Reading a nanobody interface on a colicin immunity protein

The surface this nanobody covers on its target, a colicin immunity protein from Pseudomonadota, is mostly helical and mixes acidic side chains with hydrophobic patches. The binder meets it with its CDR2 and CDR3 loops. All structures and outcomes here are computed predictions, untested by experiment.

Target sequence: MLEEIKEKIIKNSFVDEIRTNMAFNEDAYMGLISSLGELSNILKGSDFVDKELALYLYTIPQMIRNAYVSFDGKENNPEIEFRLEDAWIELDALVIDCLS

Starting nanobody: QVQLVESGGGLVQAGGSLRLSCAASGYDSNEYIMGWFRQAPGKEREGVAAMYRIGVATLYADSVKGRFTISRDKGKNTVYLQMDSLKPEDTATYYCAASKYSRRRDEYDHWGQGTQVTVSS

The two are predicted to dock like this:
């Protein structure tokens, strides 16, 4: 159901753990990817998305991009920087898929 | 266990085309970032193309943009690399690889054996 998937996305901890601890929680990431995929399927063909969900969809890739750019210019980049770059690209594509 | 088997390599004249295939078993390719890499003699293995999980996000090395296309057949659990307008500098062993979290070469845990592509002038 849409409301169940919306709640999973809003309560998913991936973005918060990156923002607060710079910790790449693998299970939370995979859960977020799965929930966004389910949301895209549910929204297929719909012209409507509520404002709360829209705000989260906008915020998710933006917050990950912000975390990625915080490593700007550093030569010995940690593994997490590379994972954040790819997470940003993937999450952005999934959000666009949800809204298309 | 994830297993990847490439096929479709061969000898082709410059300007020609080849389509490489990467047949996967032991996994759903939709759960992985799939990549194509190549290694020419005396050079390091380099990323050529990557395809992210759900959705349509793809990335290409600058040297192959506009000529190579990565794609997927979900029903056959197979990833492809369509290579058009081939040049002698595309000559290399091509590898298919799978990663869970990053397209960076050292994050790929599963690799195929490789298939040779030779482009003659």

Residues are numbered sequentially along each chain, not by an antibody scheme. Every mutation is in the binder, and each round is built on and compared with the incumbent, the best design so far.

1. Binder N30 in CDR1 has no steady target contact, and L59 in CDR2 only grazes target I89. Would N to D at position 30 with L to V at position 59 be expected to raise or lower binding? Raise it, most likely, and this design becomes the incumbent. Neither new residue touches the target steadily, so the contacts do not explain the gain, and neither mutation can be credited alone.

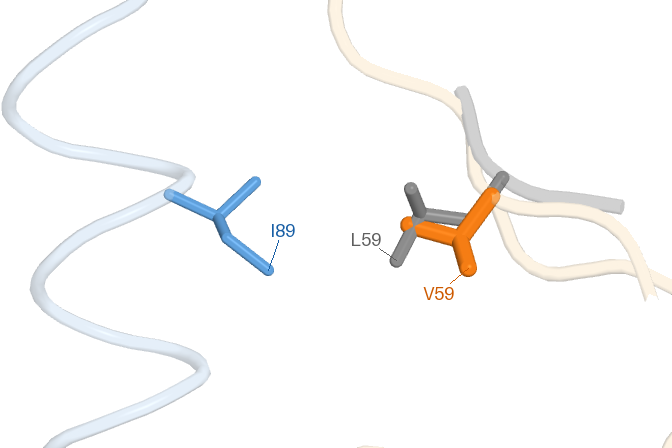
L to V at position 59 near target I89, with the old side chain in gray, the new one in orange and the target in blue. Here and below, any dashes link polar atoms that lie close in one sampled model; the text counts only contacts that most of the models share.

2. Binder S102 in CDR3 rests against target R83 and hydrogen-bonds to D86. Will S to N at position 102 let the binder engage more strongly? No, far less strongly, by prediction, and no reliable bound structure emerges. Asparagine can also donate hydrogen bonds, so its greater size or different geometry is the likely problem.

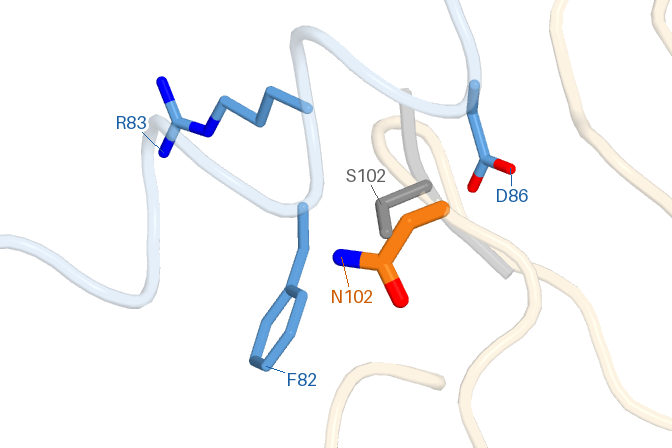
S to N at position 102, with target F82, R83 and D86.

3. Binder Y101 in CDR3 lies against target F24, E26, M30 and R83 and hydrogen-bonds to E26, while S102 holds target D86. Does Y to R at position 101 with S to Q at position 102 improve predicted binding? No, it is much worse, and the binder's placement becomes uncertain. Losing the broad ring and crowding the serine's site could each be responsible.

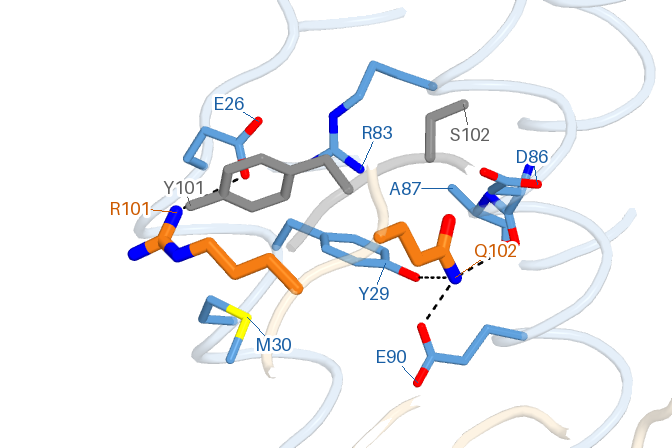
Y to R at position 101 and S to Q at position 102, with target residues including E26, M30, R83 and D86.

4. Neither binder E31 in CDR1 nor V59 touches the target steadily. Is predicted binding preserved, improved or reduced following E to D at position 31 and V to L at position 59? Reduced. D31 makes no steady contact, and the restored leucine again just brushes target I89. This fits a preference for valine at 59, but neither this round nor the first isolates it, and the contacts offer no explanation.

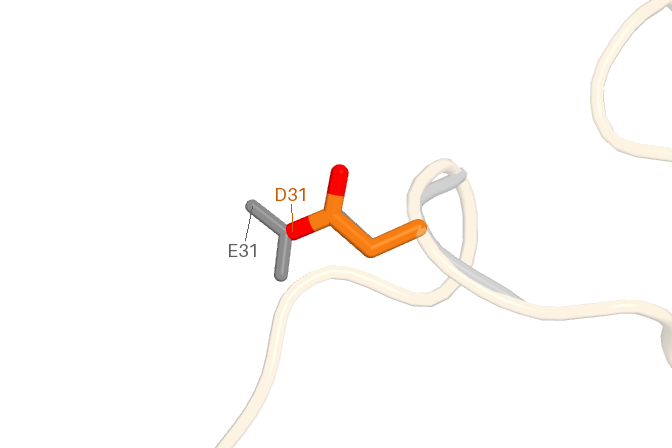
E to D at position 31, with no target residue close enough to draw.

5. Binder R103 in CDR3 forms salt bridges with target E85 and D86, and also meets D86 through packing and a backbone hydrogen bond. Would R to S at position 103 be expected to raise or lower binding? Lower it, most likely, leaving no dependable model of the complex. Serine keeps the backbone, so the loss probably reflects arginine's reach and positive charge beside those acids.

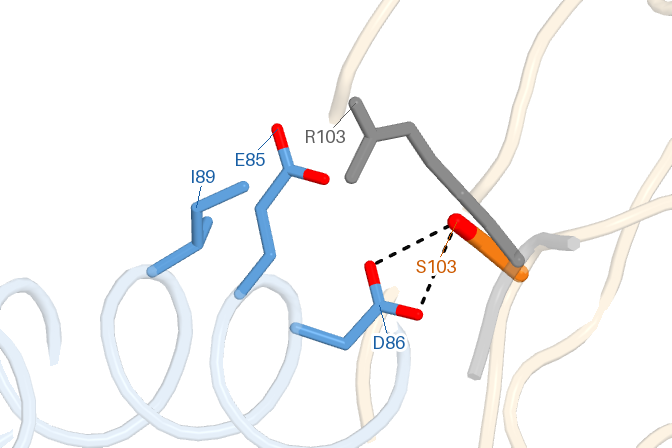
R to S at position 103, with target E85, D86 and I89.

6. In CDR3, binder R104 leans on target F82, and binder E107 pairs with target R83 while pressing against the like-charged E79. Will R to M at position 104 with E to H at position 107 let the binder engage more strongly? No, less strongly in the prediction, and its position is unresolved. Any relief of repulsion may be outweighed by the lost charges, though the two mutations cannot be separated.

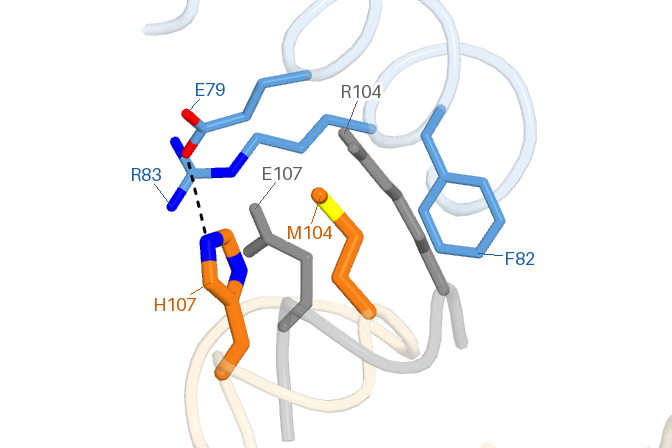
R to M at position 104 and E to H at position 107, with target E79, F82 and R83.

7. Binder Y52 in CDR2 lies across target D86, I89 and E90, and both it and S102 hydrogen-bond to D86. Does Y to R at position 52 with S to K at position 102 improve predicted binding? No, it falls sharply, with no trustworthy docking arrangement. Positive charge might seem suited to an acidic surface, but these long, flexible chains probably cannot replace well-placed hydroxyls and a ring.

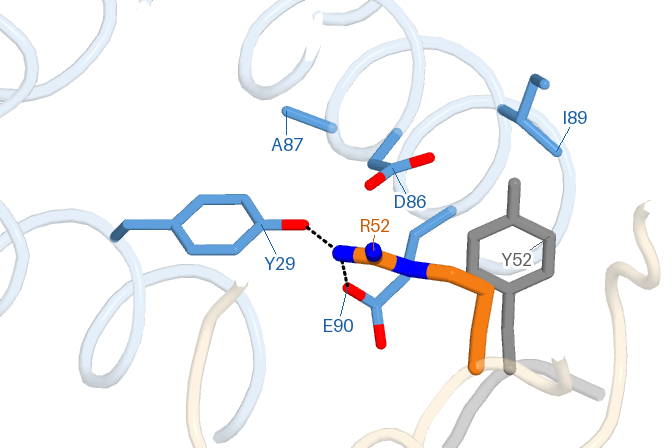
Y to R at position 52, with target residues including D86, I89 and E90.

8. Binder S102 and R103 both grip target D86, and R103 also reaches target E85. Is predicted binding preserved, improved or reduced following S to L at position 102 and R to S at position 103? Greatly reduced, and the complex cannot be modelled with confidence. The drop exceeds that from serine at 103 alone, suggesting that leucine, bulky and unable to hydrogen-bond through its side chain, adds its own penalty.

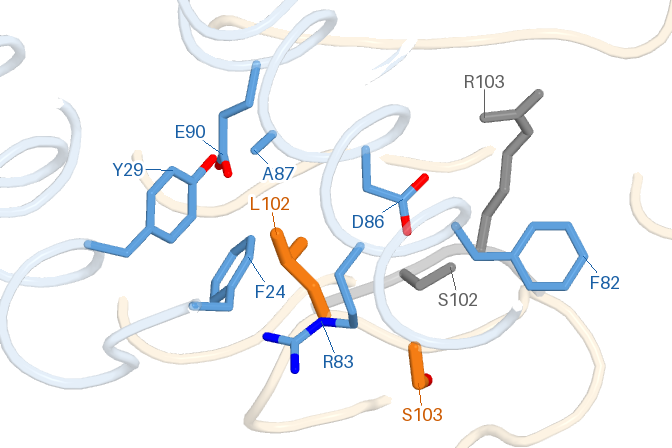
S to L at position 102 and R to S at position 103, with target residues including F82, R83 and D86.

9. Binder R53 in CDR2 packs against target M30 and E90, holding E90 by a salt bridge and a backbone hydrogen bond; binder R103 pairs with target E85 and D86. Would R to L at position 53 with R to I at position 103 be expected to raise or lower binding? Lower it a great deal, most likely, with no settled placement. Both mutations would leave target acids facing hydrocarbon, a plausible cause.

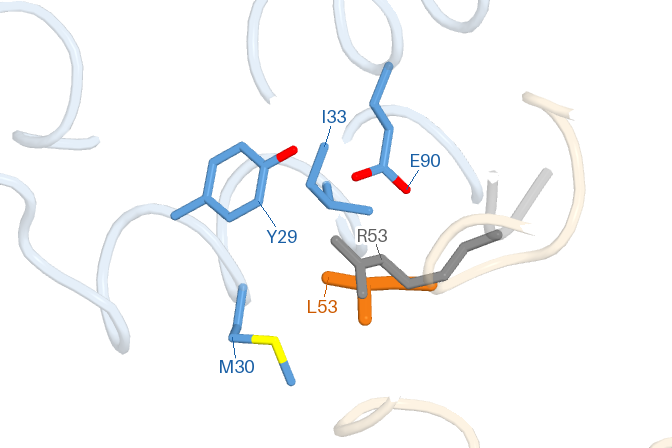
R to L at position 53, with target Y29, M30, I33 and E90.

10. Binder R104 rests on target F82. Will R to F at position 104 let the binder engage more strongly? No, about as strongly, according to the prediction, so the incumbent stays. The new ring lies against target F82 and E85, while binder R53 stops packing against target E90. Position 104 apparently can do without its charge when a large side chain still covers F82.

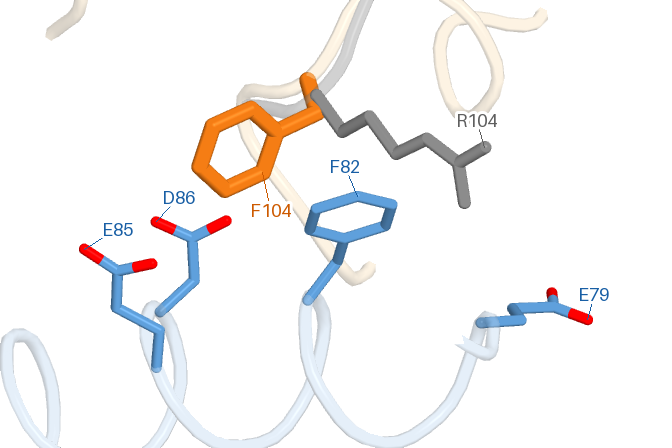
R to F at position 104, with target E79, F82, E85 and D86.

11. Binder R53 touches target M30 and E90, and binder Y101 spans target F24, E26, M30 and R83. Does R to W at position 53 with Y to Q at position 101 improve predicted binding? No, it is far worse, and no convincing complex forms. Tryptophan may be too bulky, or glutamine may cover too little of the tyrosine's patch.

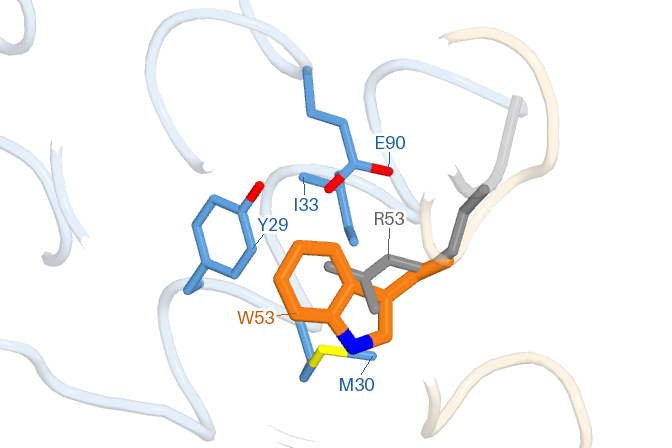
R to W at position 53, with target Y29, M30, I33 and E90.

12. Binder I54 in CDR2 sits against target A93 and L94, and binder R104 against target F82. Is predicted binding preserved, improved or reduced following I to Y at position 54 and R to L at position 104? Preserved, and the incumbent remains. Y54 meets target G37 instead, L104 touches target E79, F82 and R83, and binder R103 gains target F82. Meanwhile binder Y101 loses target F24, R83 and its hydrogen bond to E26, and binder E107 nears the like-charged target E26. These gains and losses seem to cancel.

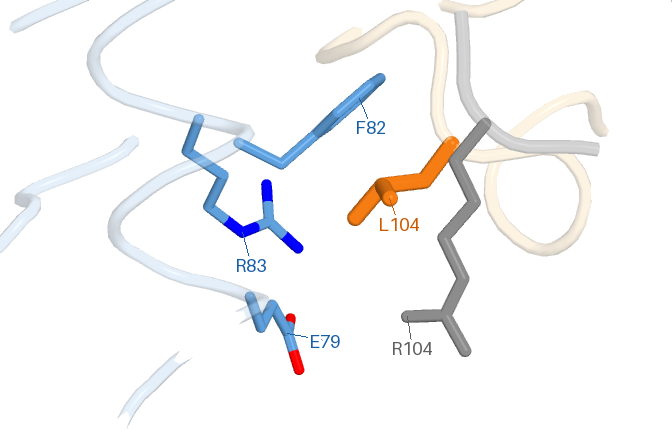
R to L at position 104, with the old binder laid onto the new pose beside target E79, F82 and R83.

13. Binder R103 pairs with target E85 and D86, and its neighbor R104 covers target F82. Would R to N at position 103 with R to V at position 104 be expected to raise or lower binding? Lower it steeply, most likely, and the binding geometry is left in doubt. Asparagine is polar but short and neutral, and valine may not reach F82.

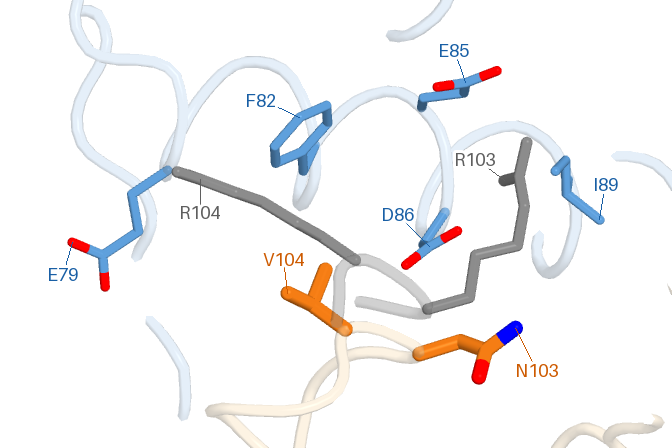
R to N at position 103 and R to V at position 104, with target residues including F82, E85 and D86.

14. Binder R103 meets target E85 and D86, while binder E107 lies by target E79 and R83. Will R to L at position 103 with E to Y at position 107 let the binder engage more strongly? No, much less strongly in the model, which finds no reliable fit. Leucine cannot form arginine's salt bridges, the likely cost, and tyrosine's share is unknown.

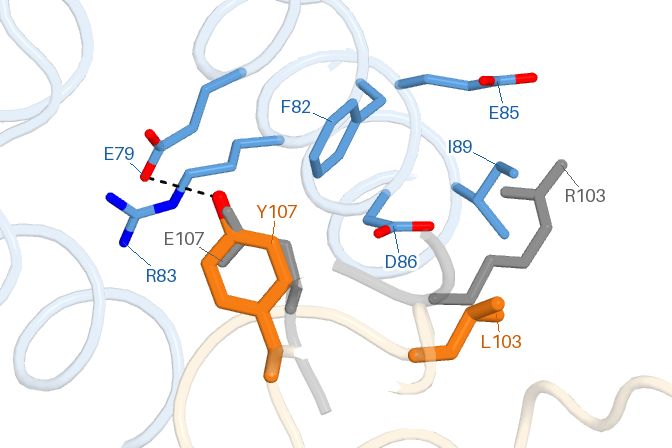
R to L at position 103 and E to Y at position 107, with target residues including E79, R83, E85 and D86.

15. Binder R104 contacts target F82, and binder E107 forms a salt bridge with target R83. Does R to G at position 104 with E to D at position 107 improve predicted binding? No, it is worse, with the bound arrangement uncertain. Glycine has no side chain to cover F82 and may loosen the loop, while aspartate keeps the charge with less reach.

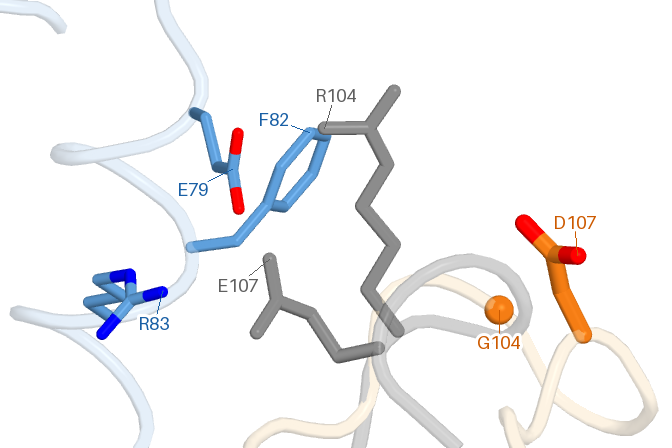
R to G at position 104 and E to D at position 107, with target E79, F82 and R83.

16. Binder Y101 covers the patch around target F24, E26 and M30, and binder S102 hydrogen-bonds to target D86. Is predicted binding preserved, improved or reduced following Y to K at position 101 and S to T at position 102? Heavily reduced, without a credible bound structure. Threonine retains a hydroxyl, but its extra methyl may crowd the site, or the missing ring may account for everything.

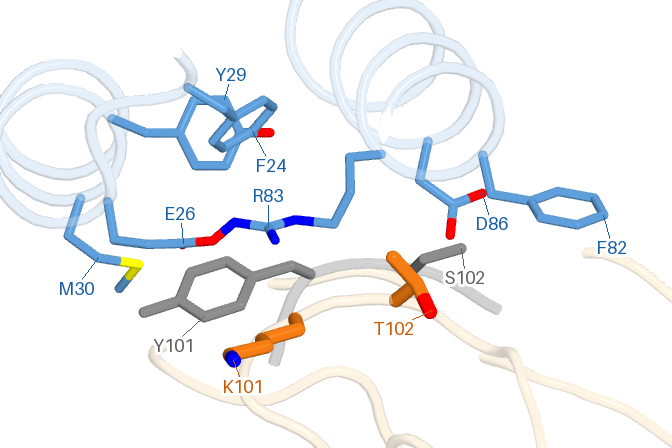
Y to K at position 101 and S to T at position 102, with target residues including F24, E26, M30 and D86.

17. Binder R53 lies against target M30 and makes a salt bridge and a backbone hydrogen bond with E90. Would R to H at position 53 be expected to raise or lower binding? Raise it greatly, most likely, and this design becomes the incumbent. H53 packs against target M30, I33 and E90, keeps the backbone bond and replaces the salt bridge with a hydrogen bond. Binder I54 gains target I33, and binder Y101 gains target Y29. Lost are Y101's hydrogen bond to target E26, and both S102's packing and E107's salt bridge with target R83. The compact polar ring probably fits the hydrophobic patch more closely while still satisfying E90.

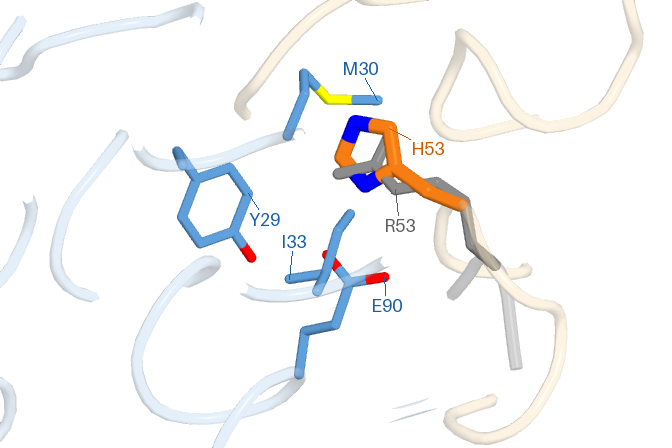
R to H at position 53, with target Y29, M30, I33 and E90.

18. Binder H53 nestles against target M30 and I33 and hydrogen-bonds to E90. Will H to L at position 53 let the binder engage more strongly? No, far less strongly, by prediction, and its placement is no longer reliable. Leucine should suit the hydrophobic neighbors but offers E90 no polar side-chain partner, which arginine and histidine both provide.

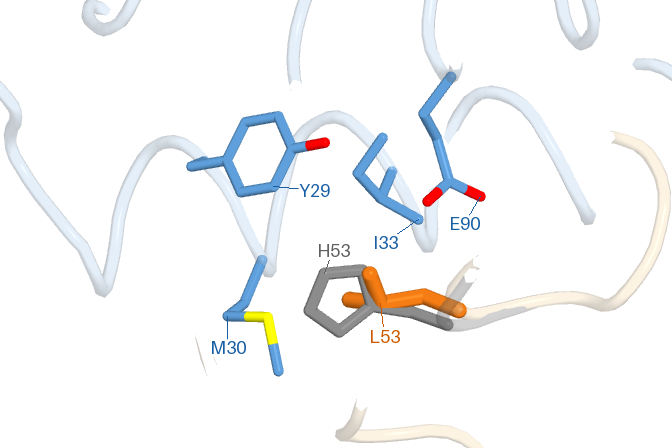
H to L at position 53, with target Y29, M30, I33 and E90.

The best design overall comes from round 17 and carries N to D at position 30, R to H at position 53 and L to V at position 59. It is predicted to bind far better than the start, with moderate confidence in its modelled interface.

Final nanobody: QVQLVESGGGLVQAGGSLRLSCAASGYDSDEYIMGWFRQAPGKEREGVAAMYHIGVATVYADSVKGRFTISRDKGKNTVYLQMDSLKPEDTATYYCAASKYSRRRDEYDHWGQGTQVTVSS

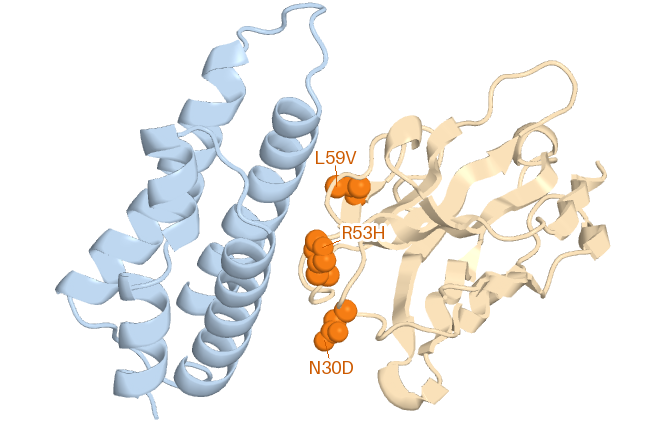
The whole final complex, with the target in pale blue, the binder in pale orange and side chains that differ from the start as orange spheres.

The predictions favor a binder that surrounds target D86 with the tyrosine hydroxyl at 52, a small serine at 102 and a long, positive arginine at 103. At 53 they favor histidine, which serves both target E90 and the hydrophobic M30 and I33. Binder Y101 covers target F24, E26, Y29, M30 and R83, although its replacements, like that of Y52, come only alongside other mutations. Hydrophobic binder residues I54 and V56 cover the area around target L94.

Position 104 is more forgiving: arginine, which in the final design also pairs with target E85, and phenylalanine or leucine can all cover target F82. The salt bridge from binder E107 appears dispensable, yet no design replacing that residue improves. The predictions argue against enlarging 102, removing the charge at 103, placing leucine at 53, or trading fitted rings and hydroxyls for positive charge merely because the target is acidic.